Reshaping a nanobody against a Streptomyces ribonuclease III family protein

Target sequence: MLDVSVAPETLARALTHRSYAEAHEVPDNEPLMALGDAVLGLVATETLFRNHPDLTKGELPRLRARMVNSITLARIARGVGLGRHVRISADEEAENGRDKPSVLADVLEAVVGAVCADQGRDAAVELVHRLFDPLVELTGAHQDDEPARTKSQRPARPNRSAQRHRRSGA

Starting nanobody, the binder: QVQLVETGGGLVQAGGSLRLSCATSGFDLGDNINGWYRQAPGKERELVASIISLNITAYADSVKGRFTISRDNAKNTISLEMNSLKPDDTAVYYCNIEEPAYGVTNNWGQGTQVTVSS

Backbone model:
């Protein structure tokens, strides 16, 4: 069986954006996001090490940041329809929150974190490979990546955990 | 317009198996949270199983390892395979589609009775 299973409460939490959690006084997905971010970083580092074993100490963090930045994560989340599952506040809904890169990236990280918390690291790593390997192949071959060149002008994300505060006003 | 119709319920001996099916129309199953709930007489409706994109699933502890939720987007069908049935599984089973856009909207079928005898 290739499908992954998660406890209902853990899955519901992963799908609960802070805007909904605050409005309804329930736990948000931020601790699961932190766990997912760590798993994504591990997989990205392993991939870079395997494919580019000659990278210097300074090159690895920069390339890793390009693989797992919020724009890339949001694109993956959008491609698999995760934004439609997230619970957000009515105000966030009115601002088209389900399509915002920050919300999409957050929910992807939280889902990876939920699988890690419930099923362990190896299951979470397998999920990340399913998410990234097909998308990397498609992005390299297909024209739906055309707007990505305009995205390359956005600042790189120097520290993803420290900078999430900037998106709360969106 | 939108419809959910459950089938496959019935009477079965303990230890037996049933497969419930929910025919849906008016939904894009891949974009929604799909689930099965059940309600025994005198009890509140409870989640049995749910499935989201990427086939990430969730199961109530009481059915874990015995029940399997699946969906077929091409046929617009949500299924629940129930094995090793117990008398405590006796309930009306409801198909559910949760549409999270503009708040959370739950869509329910009429339900199908499952009765497990010893």
């Amino acid at each position: 069986m290739l499908d992954v299973s998660v406890a209902p409460e853990t899955l519901a939490r992963a799908l609960t954006h802070r805007s909904y959690a605050e409005a309804h006084e329930v736990p948000d997905n931020e601790p699961l996001m932190a766990l997912g971010d760590a798993v994504l970083g591990l997989v990205a580092t392993e991939t870079l090490f395997r494919n580019h074993p000659d990278l210097t100490k300074g090159e690895l963090p920069r390339l890793r940041a390009r693989m797992v930045n919020s724009i890339t994560l949001a694109r993956i989340a959008r491609g698999v329809g995760l934004g439609r599952h997230v619970r957000i506040s009515a105000d966030e809904e009115a601002e088209n929150g389900r399509d915002k890169p920050s919300v999409l990236a957050d929910v992807l990280e939280a889902v990876v974190g939920a699988v890690c918390a419930d099923q362990g690291r190896d299951a979470a790593v397998e999920l990340v490979h399913r998410l990234f390997d097909p998308l990397v192949e498609l992005t390299g071959a297909h024209q739906d990546d055309e707007p990505a060149r305009t995205k390359s002008q956005r600042p790189a994300r120097p520290n993803r955990s420290a900078q999430r505060h900037r998106r709360s006003g969106a | 317009q939108v419809q959910l119709v459950e089938t496959g319920g019935g009477l079965v001996q303990a230890g037996g198996s049933l497969r419930l099916s929910c025919a849906t129309s008016g939904f894009d199953l891949g974009d929604n949270i799909n689930g099965w709930y059940r309600q025994a007489p005198g009890k509140e409706r409870e989640l049995v199983a749910s499935i989201i994109s990427l086939n990430i699933t969730a199961y109530a502890d009481s059915v874990k390892g015995r029940f399997t939720i699946s969906r077929d987007n091409a046929k617009n069908t949500i299924s629940l395979e129930m094995n090793s049935l117990k008398p405590d599984d006796t309930a009306v089973y409801y198909c559910n589609i949760e549409e999270p856009a503009y708040g959370v909207t739950n869509n329910w079928g009429q339900g199908t009775q499952v009765t497990v005898s010893s």

The site combines helical target residues, including Pro8, Val80, Arg84, His85 and Leu131, with a strand at Val4 to Val6 and loop residues such as Arg98. The binder meets it through all three CDR loops and framework Leu47. Numbering runs sequentially along each chain. All structures and binding effects here come from computation, not measurement. Each mutant is compared with the parent, the best design so far.

1. Problem: Would you expect Leu54→Gln to destabilise the complex? Solution: Yes, strong destabilisation is predicted. In CDR2, Leu54 packs against target Val80 and Leu131, whereas the mutant finds no reliable pose. A polar amide probably suits this greasy patch poorly.

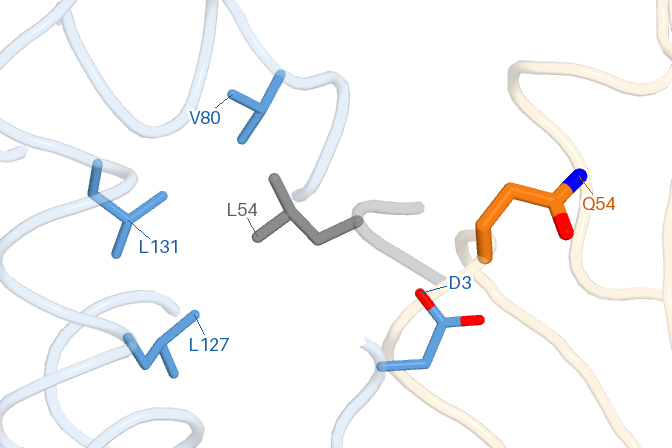
Leu54→Gln overlaid on the parent's pose near target Val80, Leu127 and Leu131, with the old side chain gray, the new one orange and target residues blue. In every panel, a dashed line is a polar contact in that particular model; the text goes by what most predictions agree on, which may be fewer bonds.

2. Problem: Does Ala101→Asp improve complementarity with the target? Solution: No, predicted binding worsens. Ala101, in CDR3, only grazes target Glu93 and Arg98, and with aspartate the docking becomes uncertain. The new negative charge may be repelled by Glu93.

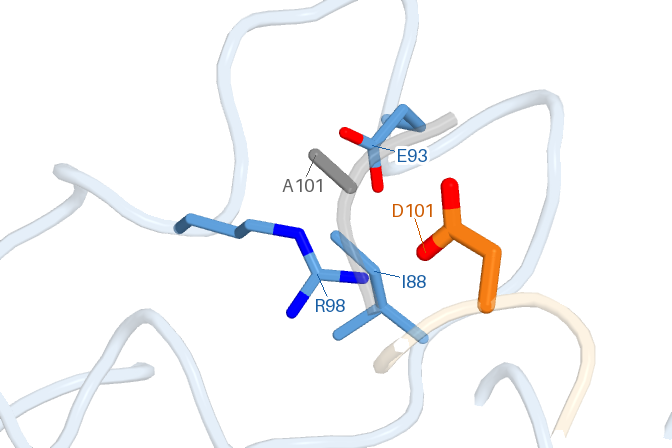
Ala101→Asp overlaid on the parent's pose near target Glu93 and Arg98.

3. Problem: Does Leu54→Tyr favour binding or disfavour it? Solution: It is predicted to disfavour it strongly. No dependable pose replaces leucine's packing on target Val80 and Leu131. The rigid, hydroxyl-tipped ring may be too large or too polar here.

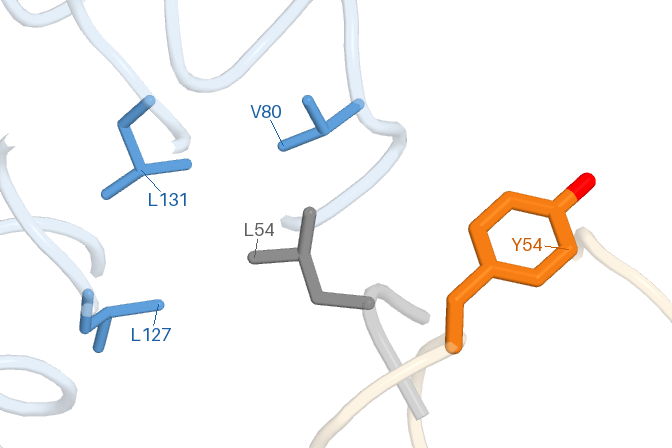
Leu54→Tyr overlaid on the parent's pose near target Val80 and Leu131.

4. Problem: How would you characterise the impact of Leu54→Arg + Ile56→Thr on the bound state? Solution: The modelled state is greatly destabilised. Leu54 rests on target Val80 and Leu131, and neighbouring Ile56 on target Val4, but the mutant cannot be placed with confidence. Both replacements bring polarity to hydrophobic contacts, so either could be responsible.

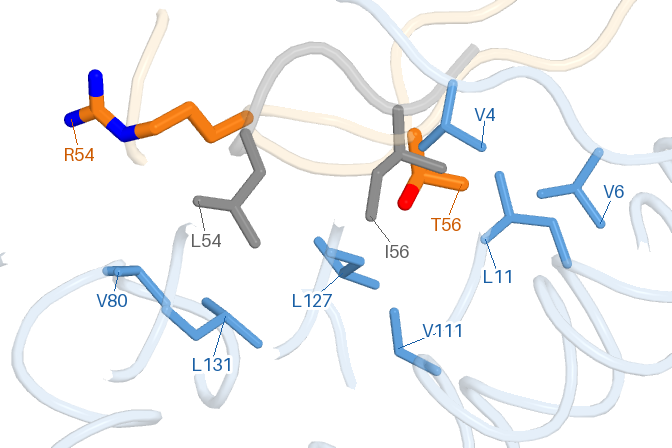
Leu54→Arg + Ile56→Thr overlaid on the parent's pose near target Val4, Val80 and Leu131.

5. Problem: How would Pro100→Arg change the binder's engagement with the target? Solution: Predicted engagement strengthens greatly. This CDR3 position keeps its packing on target His85 and its backbone hydrogen bond to target Arg98. Arginine also hydrogen-bonds to the His85 backbone and lies against target Arg87, gains that apparently outweigh bringing two positive charges together. This mutant becomes the parent.

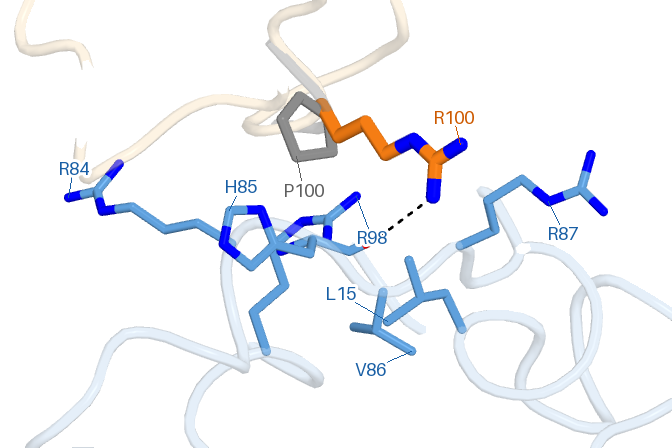
Pro100→Arg beside target His85, Arg87 and Arg98.

6. Problem: Would you expect Asn55→Trp to destabilise the complex? Solution: Yes, severe destabilisation is likely. Asn55, in CDR2, merely brushes target Leu2 and Val4, yet the mutant has no convincing pose. Such light contacts do not explain the loss; asparagine may instead support the loop's turn.

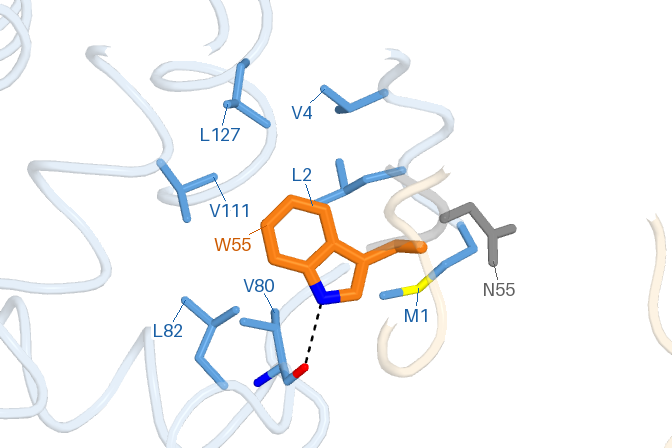
Asn55→Trp near target Leu2, Val4 and Val80.

7. Problem: Does Ser50→Gly + Ala101→Val improve complementarity? Solution: No, predicted binding is about unchanged. Neither serine nor glycine at CDR2 position 50 holds a steady contact. Val101 packs on target Arg84 and Arg98, which alanine only skims, and binder Ile56 gains contact with target Leu11. The extra packing brings no net benefit, so the parent stays.

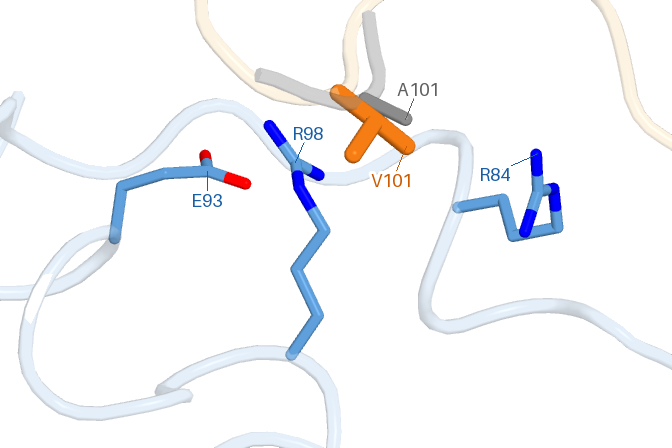
Ala101→Val beside target Arg84, Glu93 and Arg98.

8. Problem: Does Ser53→Thr favour binding or disfavour it? Solution: The prediction favours it. Like serine, threonine at this CDR2 position hydrogen-bonds to the target's Val80 backbone and, through its own backbone, to target His85. It gives up another hydrogen bond to His85 but packs against target Val80, Leu82 and His85, probably helped by its added methyl group. The replacement is carried forward.

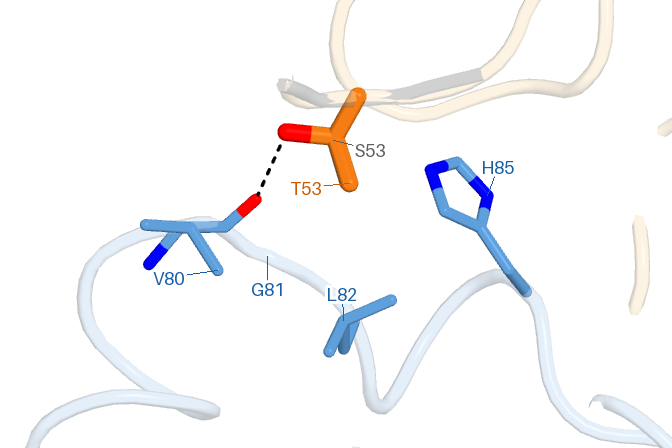
Ser53→Thr beside target Val80, Leu82 and His85.

9. Problem: What impact does Gly30→Tyr + Tyr102→Gly have on the bound state? Solution: It is predicted to stabilise it. Position 30, in CDR1, barely reaches target His85 before or after. In CDR3, Gly102 keeps the backbone hydrogen bond to target Glu93 but loses tyrosine's packing there. These contacts do not explain the gain, and neither replacement can be credited alone. Both enter the parent.

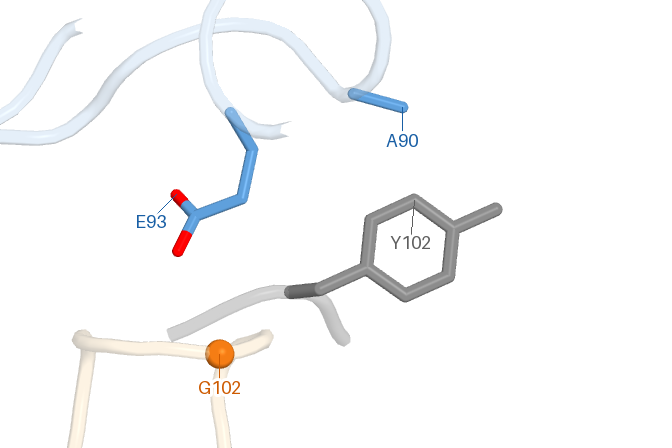
Tyr102→Gly beside target Ala90 and Glu93.

10. Problem: How would Ser50→Met + Ala101→Ile change engagement? Solution: Modelled engagement stays much the same. Met50 reaches target Leu11, where serine has no lasting contact, and Ile101 packs on target Arg84 and Arg98 more than alanine does. Binder Ile52, however, loses its packing on target His85, perhaps offsetting these gains. Neither replacement is kept.

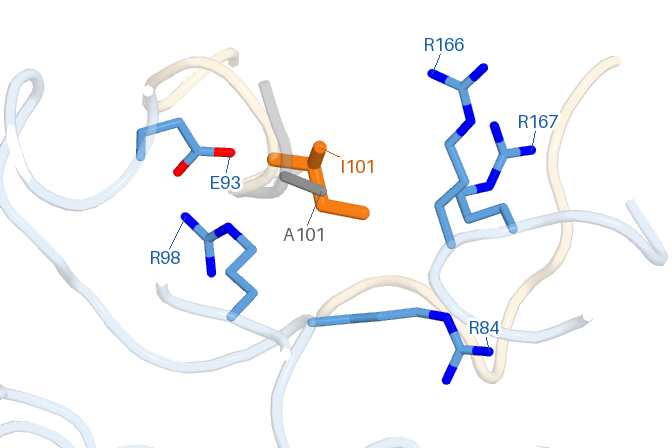
Ala101→Ile beside target Arg84, Glu93 and Arg98.

11. Problem: Would you expect Asn55→Met to destabilise the complex? Solution: Yes, a large loss of stability is predicted. Asn55 just skims target Met1 and Val4, but methionine leaves the pose unresolved. Since a flexible chain fares as badly as tryptophan's ring, the loop may need asparagine's ability to adopt unusual backbone angles.

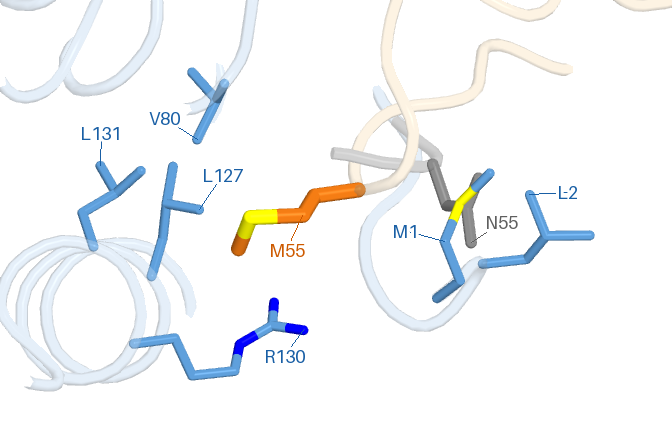
Asn55→Met near target Met1, Val80 and Leu131.

12. Problem: Does Asn32→Asp improve complementarity? Solution: No, computed binding hardly changes. In CDR1, Asn32 grazes target His85, whereas Asp32 forms a salt bridge with target Arg84, to which binder Asp31 also gains a backbone hydrogen bond. Asp31 already pairs with that arginine, so a second acid may add little. The parent stays.

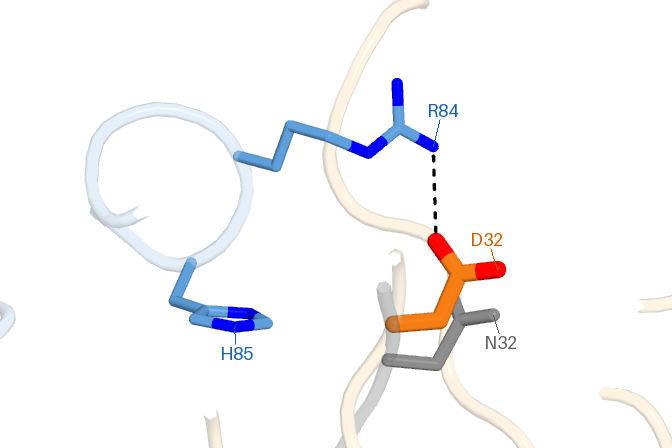
Asn32→Asp beside target Arg84 and His85.

13. Problem: Does Ile52→Leu + Arg100→Gly favour binding or disfavour it? Solution: It is expected to disfavour it heavily. In the parent, CDR2's Ile52 packs on target Leu11, Leu15 and His85, while Arg100 engages target His85, Arg87 and Arg98. The mutant has no trustworthy pose. Removing the arginine side chain plausibly hurts, but leucine's different branching may contribute too.

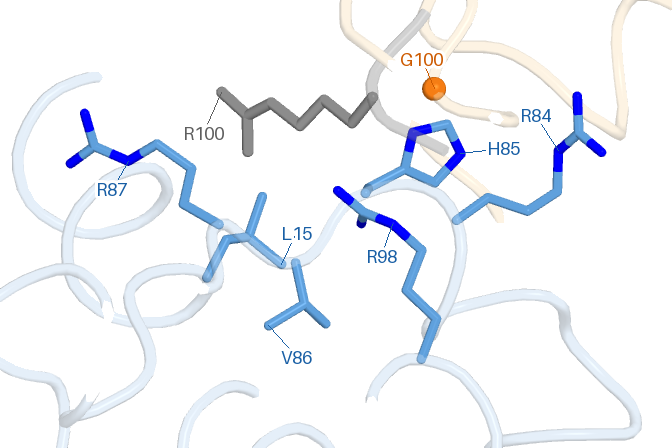
Arg100→Gly near target His85, Arg87 and Arg98.

14. Problem: How would you characterise the impact of Asn32→Gly on the bound state? Solution: The predicted state is essentially unaltered. Both residues make only glancing contact with target His85. Binder Thr53 settles against target Val80 but loses its backbone hydrogen bond to His85. The side chain at 32 seems dispensable, and the parent is retained.

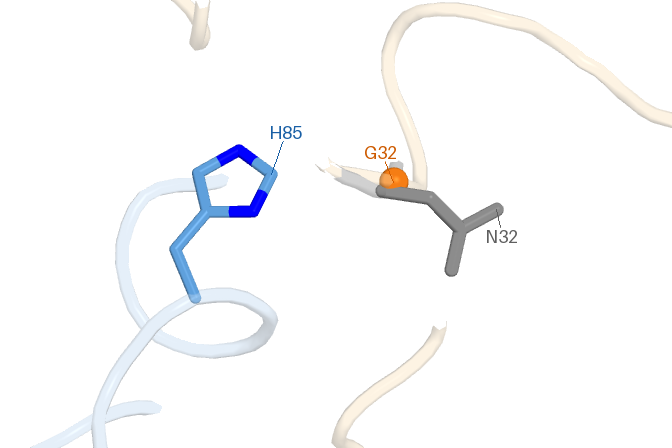
Asn32→Gly beside target His85.

15. Problem: How would Ala101→Ile + Val104→Ile change engagement? Solution: Predicted engagement is about the same. Ile101 again turns alanine's light touch into packing on target Arg84 and Arg98. Further along CDR3, Ile104 meets target Tyr20 and Arg87, where valine has no steady partner, and binder Thr57 gains a backbone hydrogen bond to target Ser5. These contacts may be too exposed to help, and neither replacement is kept.

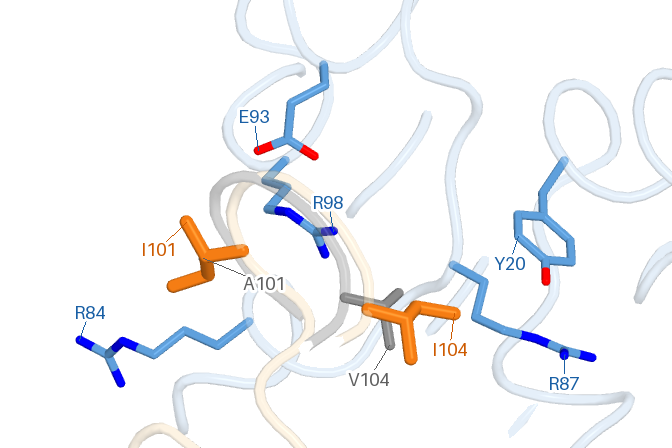
Ala101→Ile + Val104→Ile beside target Tyr20, Arg84, Arg87 and Arg98.

The best design is mutant 9, carrying Gly30→Tyr + Ser53→Thr + Pro100→Arg + Tyr102→Gly. Its interface is confidently modelled, and it is predicted to bind far better than the start.

Final sequence: QVQLVETGGGLVQAGGSLRLSCATSGFDLYDNINGWYRQAPGKERELVASIITLNITAYADSVKGRFTISRDNAKNTISLEMNSLKPDDTAVYYCNIEERAGGVTNNWGQGTQVTVSS

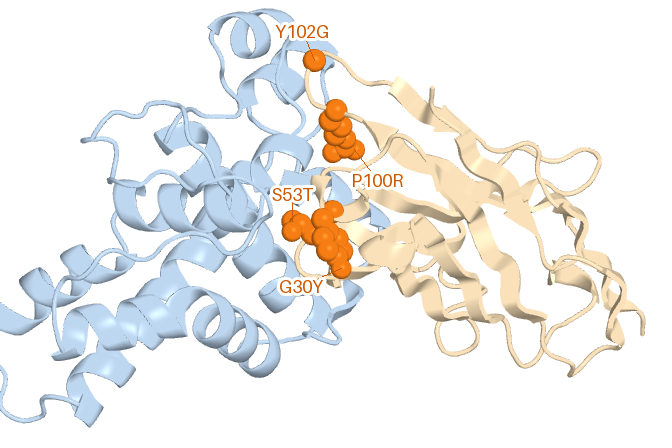
The final complex, with the target pale blue, the binder pale orange and side chains that differ from the start as orange spheres.

What does this target want? The predictions favour a CDR2 with aliphatic side chains on the target's hydrophobic surface: Leu54 on Val80 and Leu131, Ile52 on Leu11, Leu15 and His85, and Ile56 on Leu11. They also favour asparagine at 55 and threonine at 53, which combines hydrogen bonding with packing, while binder Thr57 pairs backbone to backbone with target Val4 and Val6.

Target His85 is a hub, contacted by binder Ile33, Ile52, Thr53 and Arg100, and that long, hydrogen-bonding arginine gives the largest predicted gain. On the flanks, binder Asp31 pairs with target Arg84 and the Gly102 backbone with target Glu93. Tyr30 and Gly102 are supported only as a pair.

The predictions argue against polar or aromatic replacements at binder position 54, large hydrophobic residues at 55, aspartate at 101, and changing Ile52 to leucine together with Arg100 to glycine. Extra contacts from positions 32, 50, 101 and 104 are tolerated but bring no clear predicted gain.